User: A tyrosine on a strand of the Natroniella sporulation protein YqfC faces my 91-residue minibinder. How do the two proteins meet?

Target: MGRKEEVKAKITEMFNLPQDVVLNLPRLVLIGNLDLLIENHRGIIYYSPELIKVRIYHGLILIEGSELLIEELDKDTIVINGVLNDFSFKLD

Starting binder: SYEEMKKAFRESPEKSQEIMSTLFEISKNGEEGYEKFAEALKKLKPFVEFMGDKEVIELYEELKKLKSYDDRKKGSNKFLALVVNKLNEEN

Predicted structure:
Amino acid sequence: MGRKEEVKAKITEMFNLPQDVVLNLPRLVLIGNLDLLIENHRGIIYYSPELIKVRIYHGLILIEGSELLIEELDKDTIVINGVLNDFSFKLD
Amino acid sequence: SYEEMKKAFRESPEKSQEIMSTLFEISKNGEEGYEKFAEALKKLKPFVEFMGDKEVIELYEELKKLKSYDDRKKGSNKFLALVVNKLNEEN
């Protein structure tokens, strides 16, 4: 078990939550309005310099801005750079 | 078929992540230099031909002409965006 998964497991124990509920939540980290890191995503379904749509377990995250660029993309993580104007959740 | 791939992309988070990660990795390696960019384009050619989409083919041909790092980076991201949007279109 990696360090990230160990921490997630301890959070689950501390709050008496089912581990699959905690592990299915996206984690968003904003650095100002310039960088957005999304963990635990389920893919990109729309990509443009003005709008990126990211699927998550419970729905979609809509990211609006200008000069939006995907800097990193792997199974677990998306890093978006640009001028971020707004983001919203469209939940199932 | 291409329509089956589009459906899988829209309906399967695992398949969409796999396709996107592969395309992103190829594009990112291509940004490191013109020779690596040309190699990335060569690897993408079968995929572009499989899609058969006029806009994707046209952008692919424009990518071959890009020389500077900044142009290759912008072009690669534009290509990725076009592919994502095409795979998520409903027909």

Model: That tyrosine is the target's Y47. Binder helix 5 lies along target residues I44 to Y47 and reaches L69 and E71. Helix 2 meets the target's loop at H41 and R42 and its strand from I70 to L73. Every structure here is computed, and every verdict on binding is a prediction from the modeled interface, not a measurement.

User: Where does the binder mutant A81Q land relative to the starting design?

Model: Above it in predicted binding, so it becomes the running best. On helix 5, alanine touches only target Y47, while glutamine also reaches S48 and P49. That reach may outweigh the loss of binder N77's hydrogen bond to Y47.

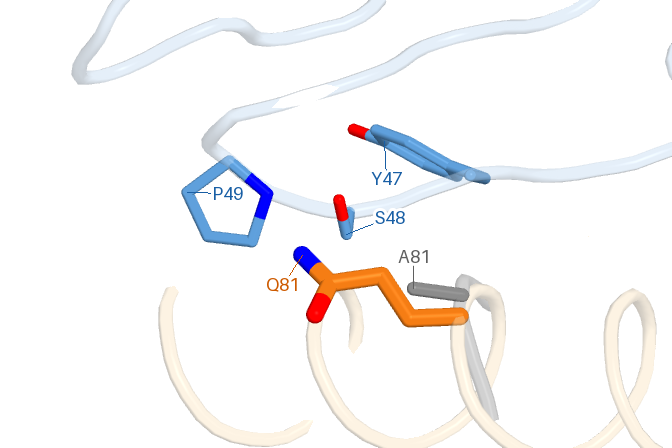
A81Q beside target Y47, S48 and P49, with the old side chain gray, the new one orange and target residues blue. Here and below, any dashes link polar atoms that lie close in one sampled model; the text goes by what most predictions agree on, which may be fewer bonds.

User: Is K73F likely to strengthen binding?

Model: No, it probably weakens it. The helix 5 lysine grazes target L69, and phenylalanine rests against it. Binder N77 regains its hydrogen bond, but Q81 loses target S48. These mixed changes don't clearly explain the decline.

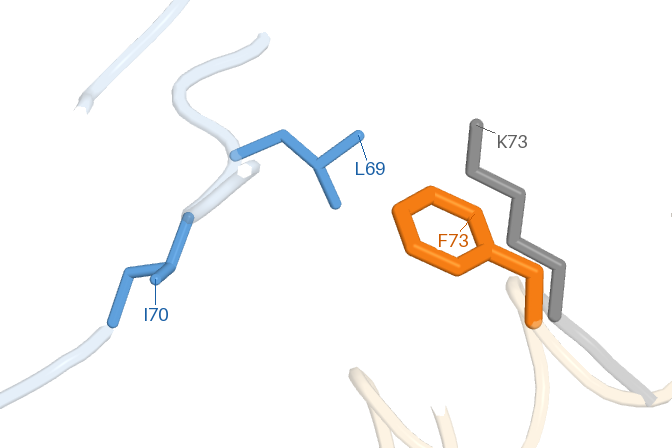
K73F near target L69 and I70, with the old binder laid onto the new pose.

User: Is the interaction likely to be reinforced by Q81A with N88S?

Model: No, likely undermined. Alanine gives up target S48 and P49, though binder N77 bonds to Y47 again. Serine, further along helix 5, keeps the hydrogen bond to target I45's backbone but loses the packing there. Either edit could be responsible.

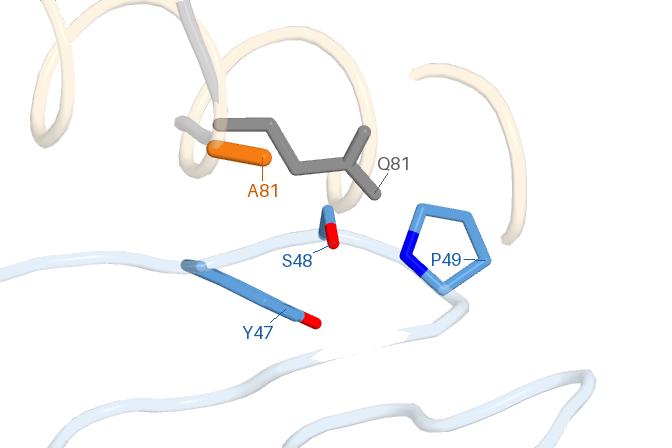
Q81A beside target Y47, S48 and P49.

User: Is V84R a gain-of-affinity edit?

Model: No, predicted affinity falls sharply. This helix 5 valine nestles against target I44, I45, Y46 and Y47. With arginine, the binder cannot be placed reliably, perhaps because a long, charged side chain suits this largely nonpolar patch poorly.

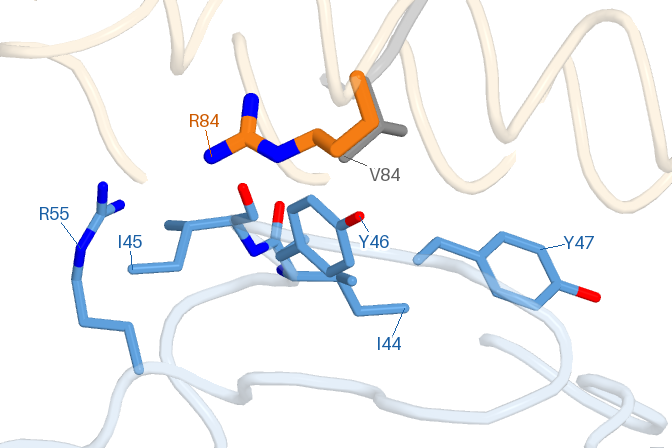
V84R laid onto the earlier design's pose, near target I44 to Y47 and R55.

User: I only have budget for mutants that improve binding. Does N85E qualify?

Model: It doesn't; expected binding drops steeply. Asparagine on helix 5 touches target Y46 and hydrogen-bonds to Y47's backbone, while the mutant has no dependable docking. Glutamate's side chain adds charge and cannot donate a hydrogen bond, either of which might matter.

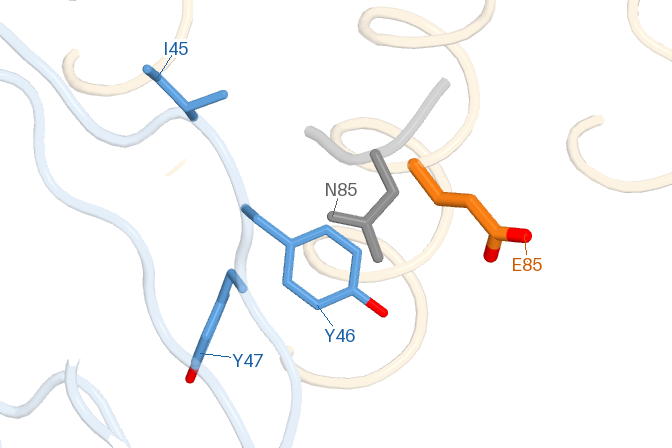
N85E beside target I45, Y46 and Y47.

User: Is binding preserved in the V84Y mutant?

Model: No, it is predicted to be greatly reduced. Valine's fit against target I44 to Y47 gives way to an uncertain placement. Since both tyrosine and arginine fare badly, bulk is a plausible shared problem.

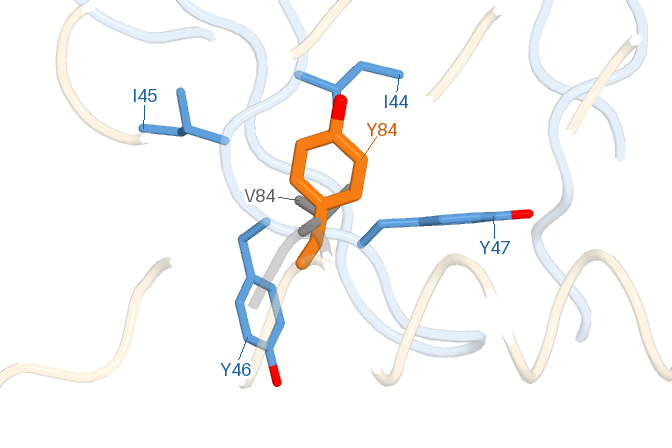
V84Y beside target I44 to Y47.

User: Where does Q17W with Q81I land relative to the running best?

Model: Far below it, by prediction. Q17 on helix 2 touches target H41, and Q81 spans target Y47 to P49. With the two hydrophobic replacements, the modeled complex is too uncertain to show which is at fault.

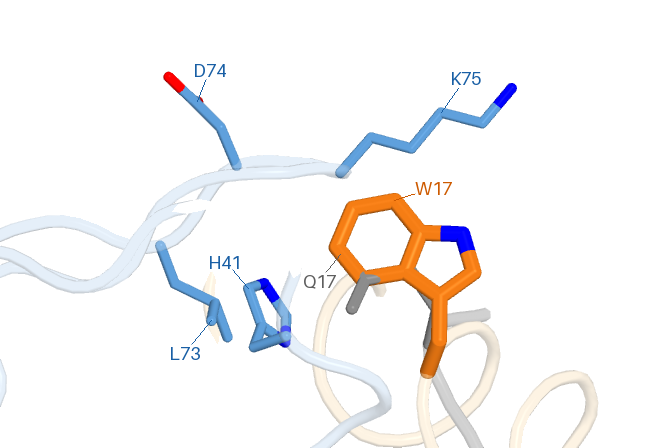
Q17W near target H41, L73, D74 and K75.

User: Is F24Y with K28L likely to strengthen binding?

Model: No, the pair probably weakens it. On helix 2, F24 covers target I70 to L73 and K28 brushes E71. The edits add a hydroxyl and remove a positive charge near acidic residues, but no reliable arrangement emerges to explain the result.

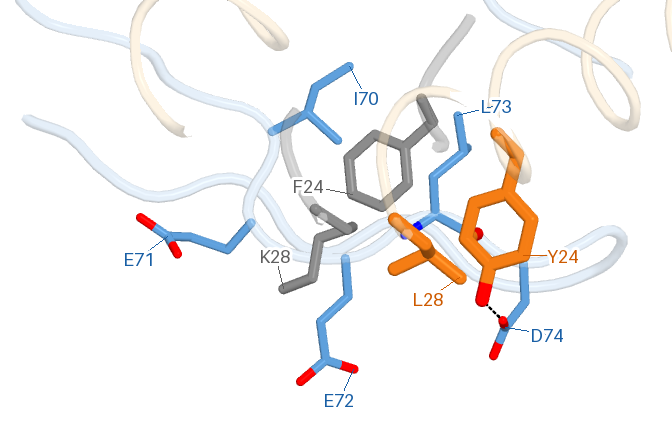
F24Y and K28L beside target I70 to D74.

User: Is the interaction likely to be reinforced by N77H?

Model: Yes, likely by a large margin, and N77H joins A81Q in the running best. Asparagine at this helix 5 position touches only target L69. Histidine keeps that contact and hydrogen-bonds to target Y47. Its ring seems to bridge the two, recovering the bond lost with A81Q.

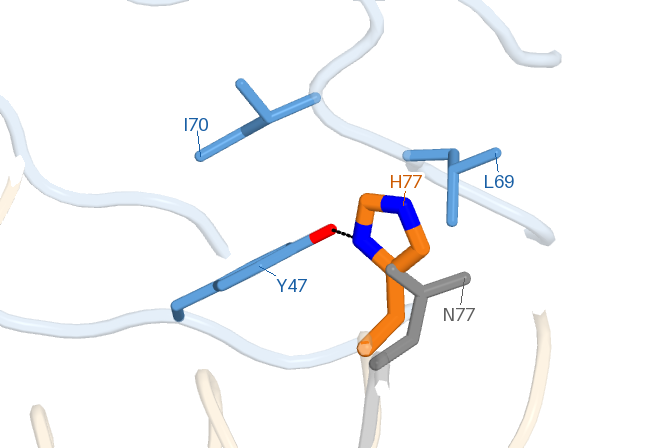
N77H beside target Y47, L69 and I70.

User: Is V84A a gain-of-affinity edit?

Model: No, it reduces modeled affinity. Valine's spread over target I44 to Y47 shrinks to a faint touch on Y47. Elsewhere, binder F24 gains target E71 and binder M20 loses target L73. Alanine appears too small where arginine and tyrosine appear too large.

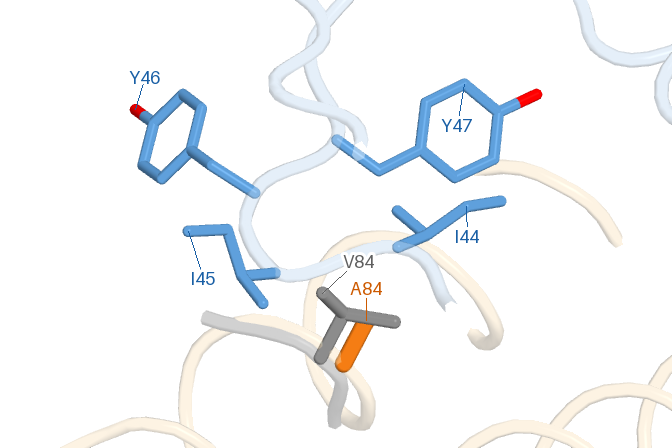
V84A beside target I44 to Y47.

User: Does K28Y with K73Y qualify for my budget?

Model: It doesn't; predicted binding goes far down. K28 hydrogen-bonds to target E71's backbone, and K73 forms a salt bridge with its side chain. Y28 finds no lasting contact, while Y73 leans on target L69. Binder P13 and S16 also lose target R55, and Q17 loses R42. Releasing E71 may contribute, though neither edit is isolated.

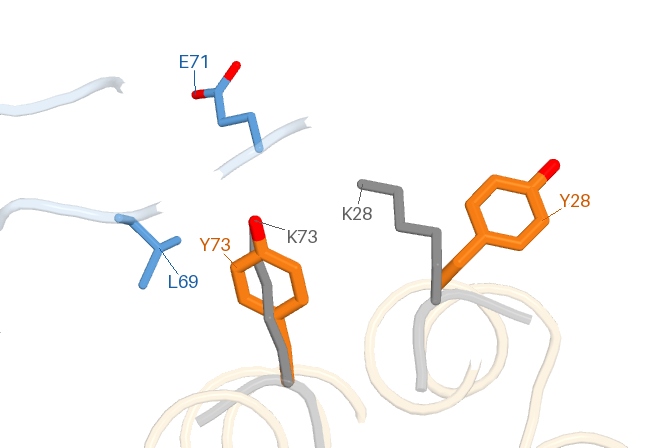
K73Y and K28Y near target L69 and E71.

User: Is binding preserved with Q17I and N88S?

Model: Preserved and improved, in the prediction, so both enter the running best. Glutamine touches target R42 and bonds to H41's backbone; isoleucine trades that bond for packing across H41, R42, G43 and K75. Serine keeps both of asparagine's interactions with target I45.

Binder K28 gains a salt bridge to target E71, which F24 now touches too, while binder P13 and M20 lose target R55 and L73, respectively. Broader loop coverage plausibly helps, but the credit belongs to the pair.

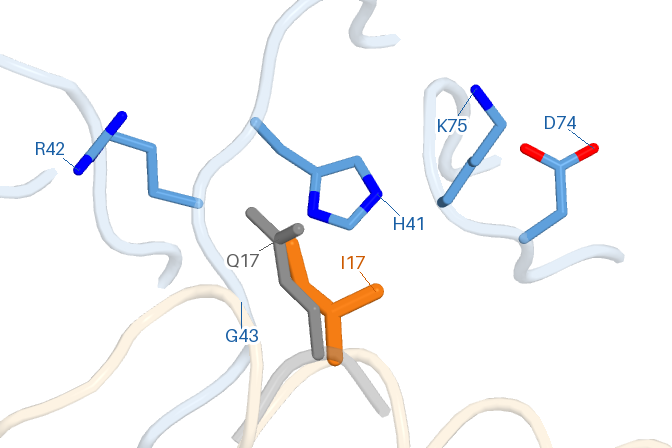
Q17I beside target H41, R42, G43, D74 and K75.

User: Where does K73E land relative to the running best?

Model: Far below it in computed binding. Lysine's salt bridge to target E71 disappears, glutamate finds no stable partner, and binder K28 loses its own bridge to E71. Repulsion between like charges probably adds to the cost of removing lysine.

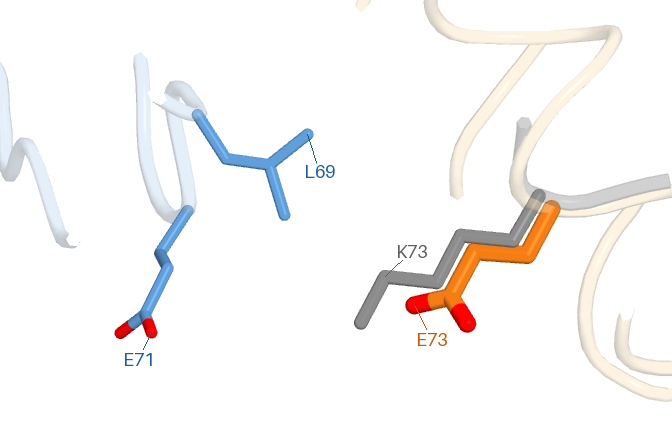
K73E near target L69 and E71.

User: Is Q81A alone likely to strengthen binding?

Model: No, it probably weakens it. Alanine keeps target Y47 but drops S48 and P49, and binder L80 also slips off Y47. Glutamine's reach still seems useful with histidine at binder position 77.

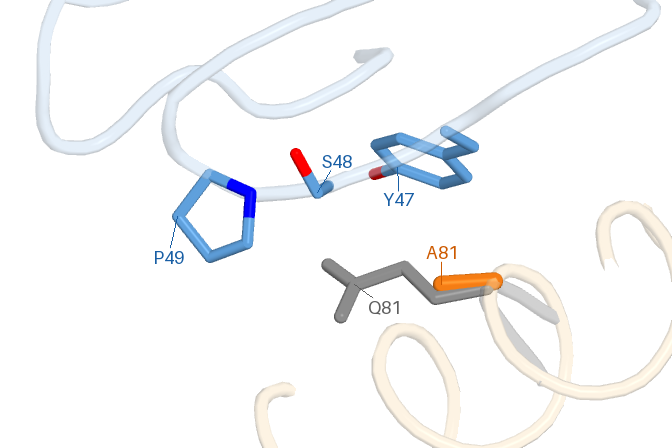
Q81A next to target Y47, S48 and P49.

User: Is the interaction likely to be reinforced by I17D?

Model: No, likely undermined severely. Isoleucine covers target H41 to G43 and K75, whereas aspartate only skims H41 and K75. New contacts from binder M20 to target L73 and from K28 to E71's backbone don't compensate. Despite its basic residues, this patch seems to favor nonpolar packing over a short acid.

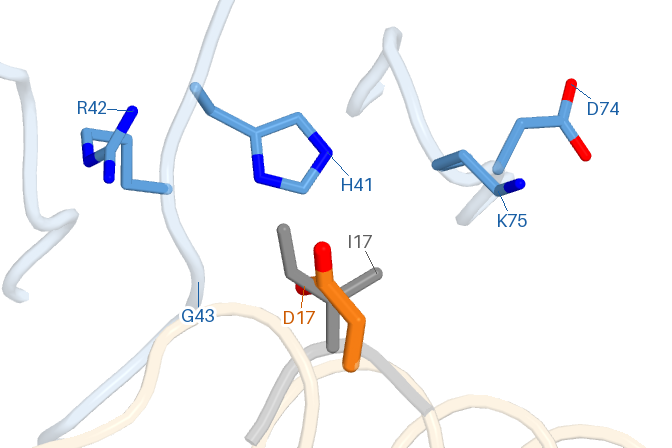
I17D beside target H41, R42, G43, D74 and K75.

User: Is S16T with Q81E a gain-of-affinity combination?

Model: No, expected affinity is much lower. On helix 2, serine grazes target R42, G43 and R55, while threonine sits against G43 and hydrogen-bonds to R55. Glutamate keeps target Y47 and S48 but loses P49.

Binder M20 gains target I44 and L73, yet K28's salt bridge goes, as does the packing of V84 against target Y47 and S88 against I45. The new charge might unsettle helix 5, but the two effects can't be separated.

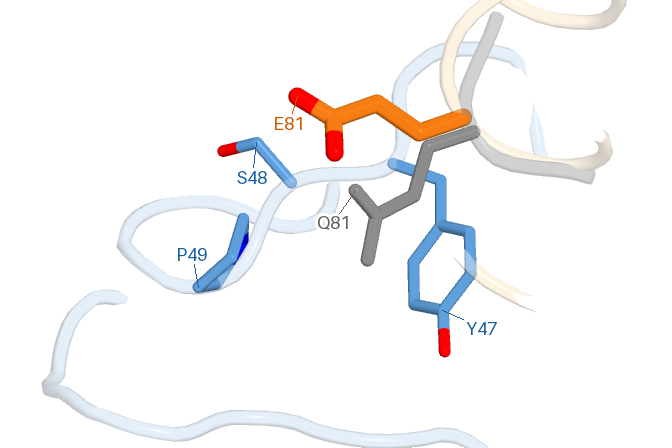
Q81E beside target Y47, S48 and P49.

User: Does F24V earn a place in my budget?

Model: It doesn't; modeled binding goes down. Phenylalanine spans target I70 to L73, while valine reaches only E72, and binder K28 loses its salt bridge. Binder M20 and S21 pick up target L73, and M20 also I44, apparently without replacing the ring's contribution.

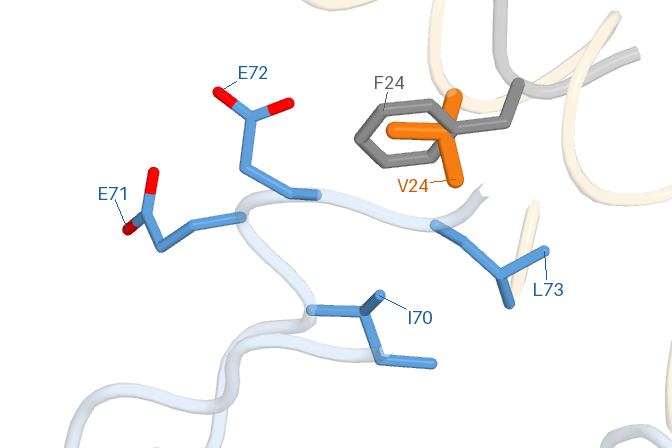
F24V beside target I70 to L73.

User: Is binding preserved with F9A and F24Y?

Model: No, it is predicted to be reduced. F9 on helix 1 lightly touches target I44 and R55, and alanine brushes only R55. Tyrosine keeps target I70, E72 and L73, swapping packing on E71 for hydrogen bonds to the E71 and E72 backbones. Binder K28's salt bridge is lost, which may offset them, although F9A could also matter.

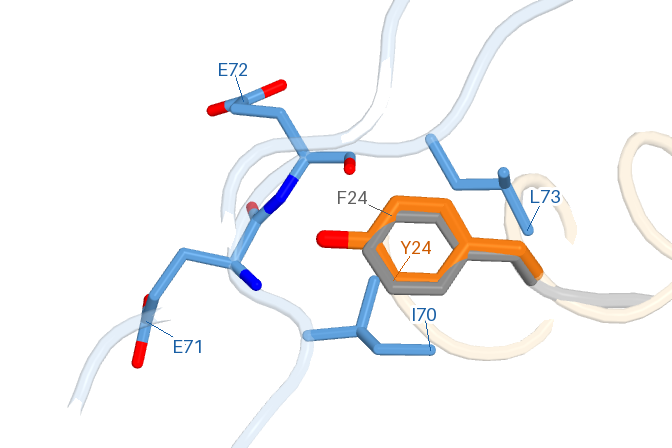
F24Y beside target I70 to L73.

User: Which design comes out best, and what does this target want?

Model: The design carrying Q17I, N77H, A81Q and N88S, which is predicted to bind far better than the start, with a confidently modeled interface.

Its sequence: SYEEMKKAFRESPEKSIEIMSTLFEISKNGEEGYEKFAEALKKLKPFVEFMGDKEVIELYEELKKLKSYDDRKKGSHKFLQLVVNKLSEEN

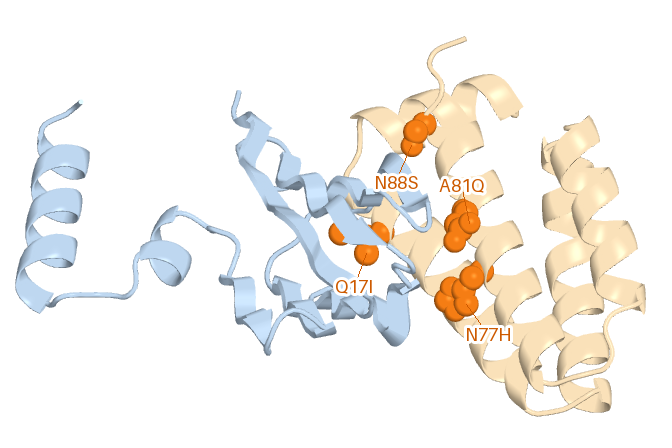
The whole final complex, with the target pale blue, the binder pale orange and side chains that differ from the start as orange spheres.

On binder helix 5, the predictions favor a close fit around target Y47. That means histidine at 77 to hydrogen-bond to it, leucine at 80 beside it, glutamine at 81 reaching toward P49, and compact, branched valine at 84. Asparagine at 85 and a small polar residue at 88 bond to the target's backbone.

On helix 2, they favor nonpolar isoleucine at 17 against the target's H41 loop and phenylalanine at 24 across its I70 to L73 strand. Lysines at binder positions 28 and 73 pair with target E71.

They disfavor enlarging or shrinking binder residue 84, shrinking 24 or 81, putting an aromatic ring at 73, and placing acids at 17, 73 or 85. Tyrosine at 24, tryptophan at 17, glutamate or isoleucine at 81 and replacements of K28 are also suspect, though each appears only alongside another edit.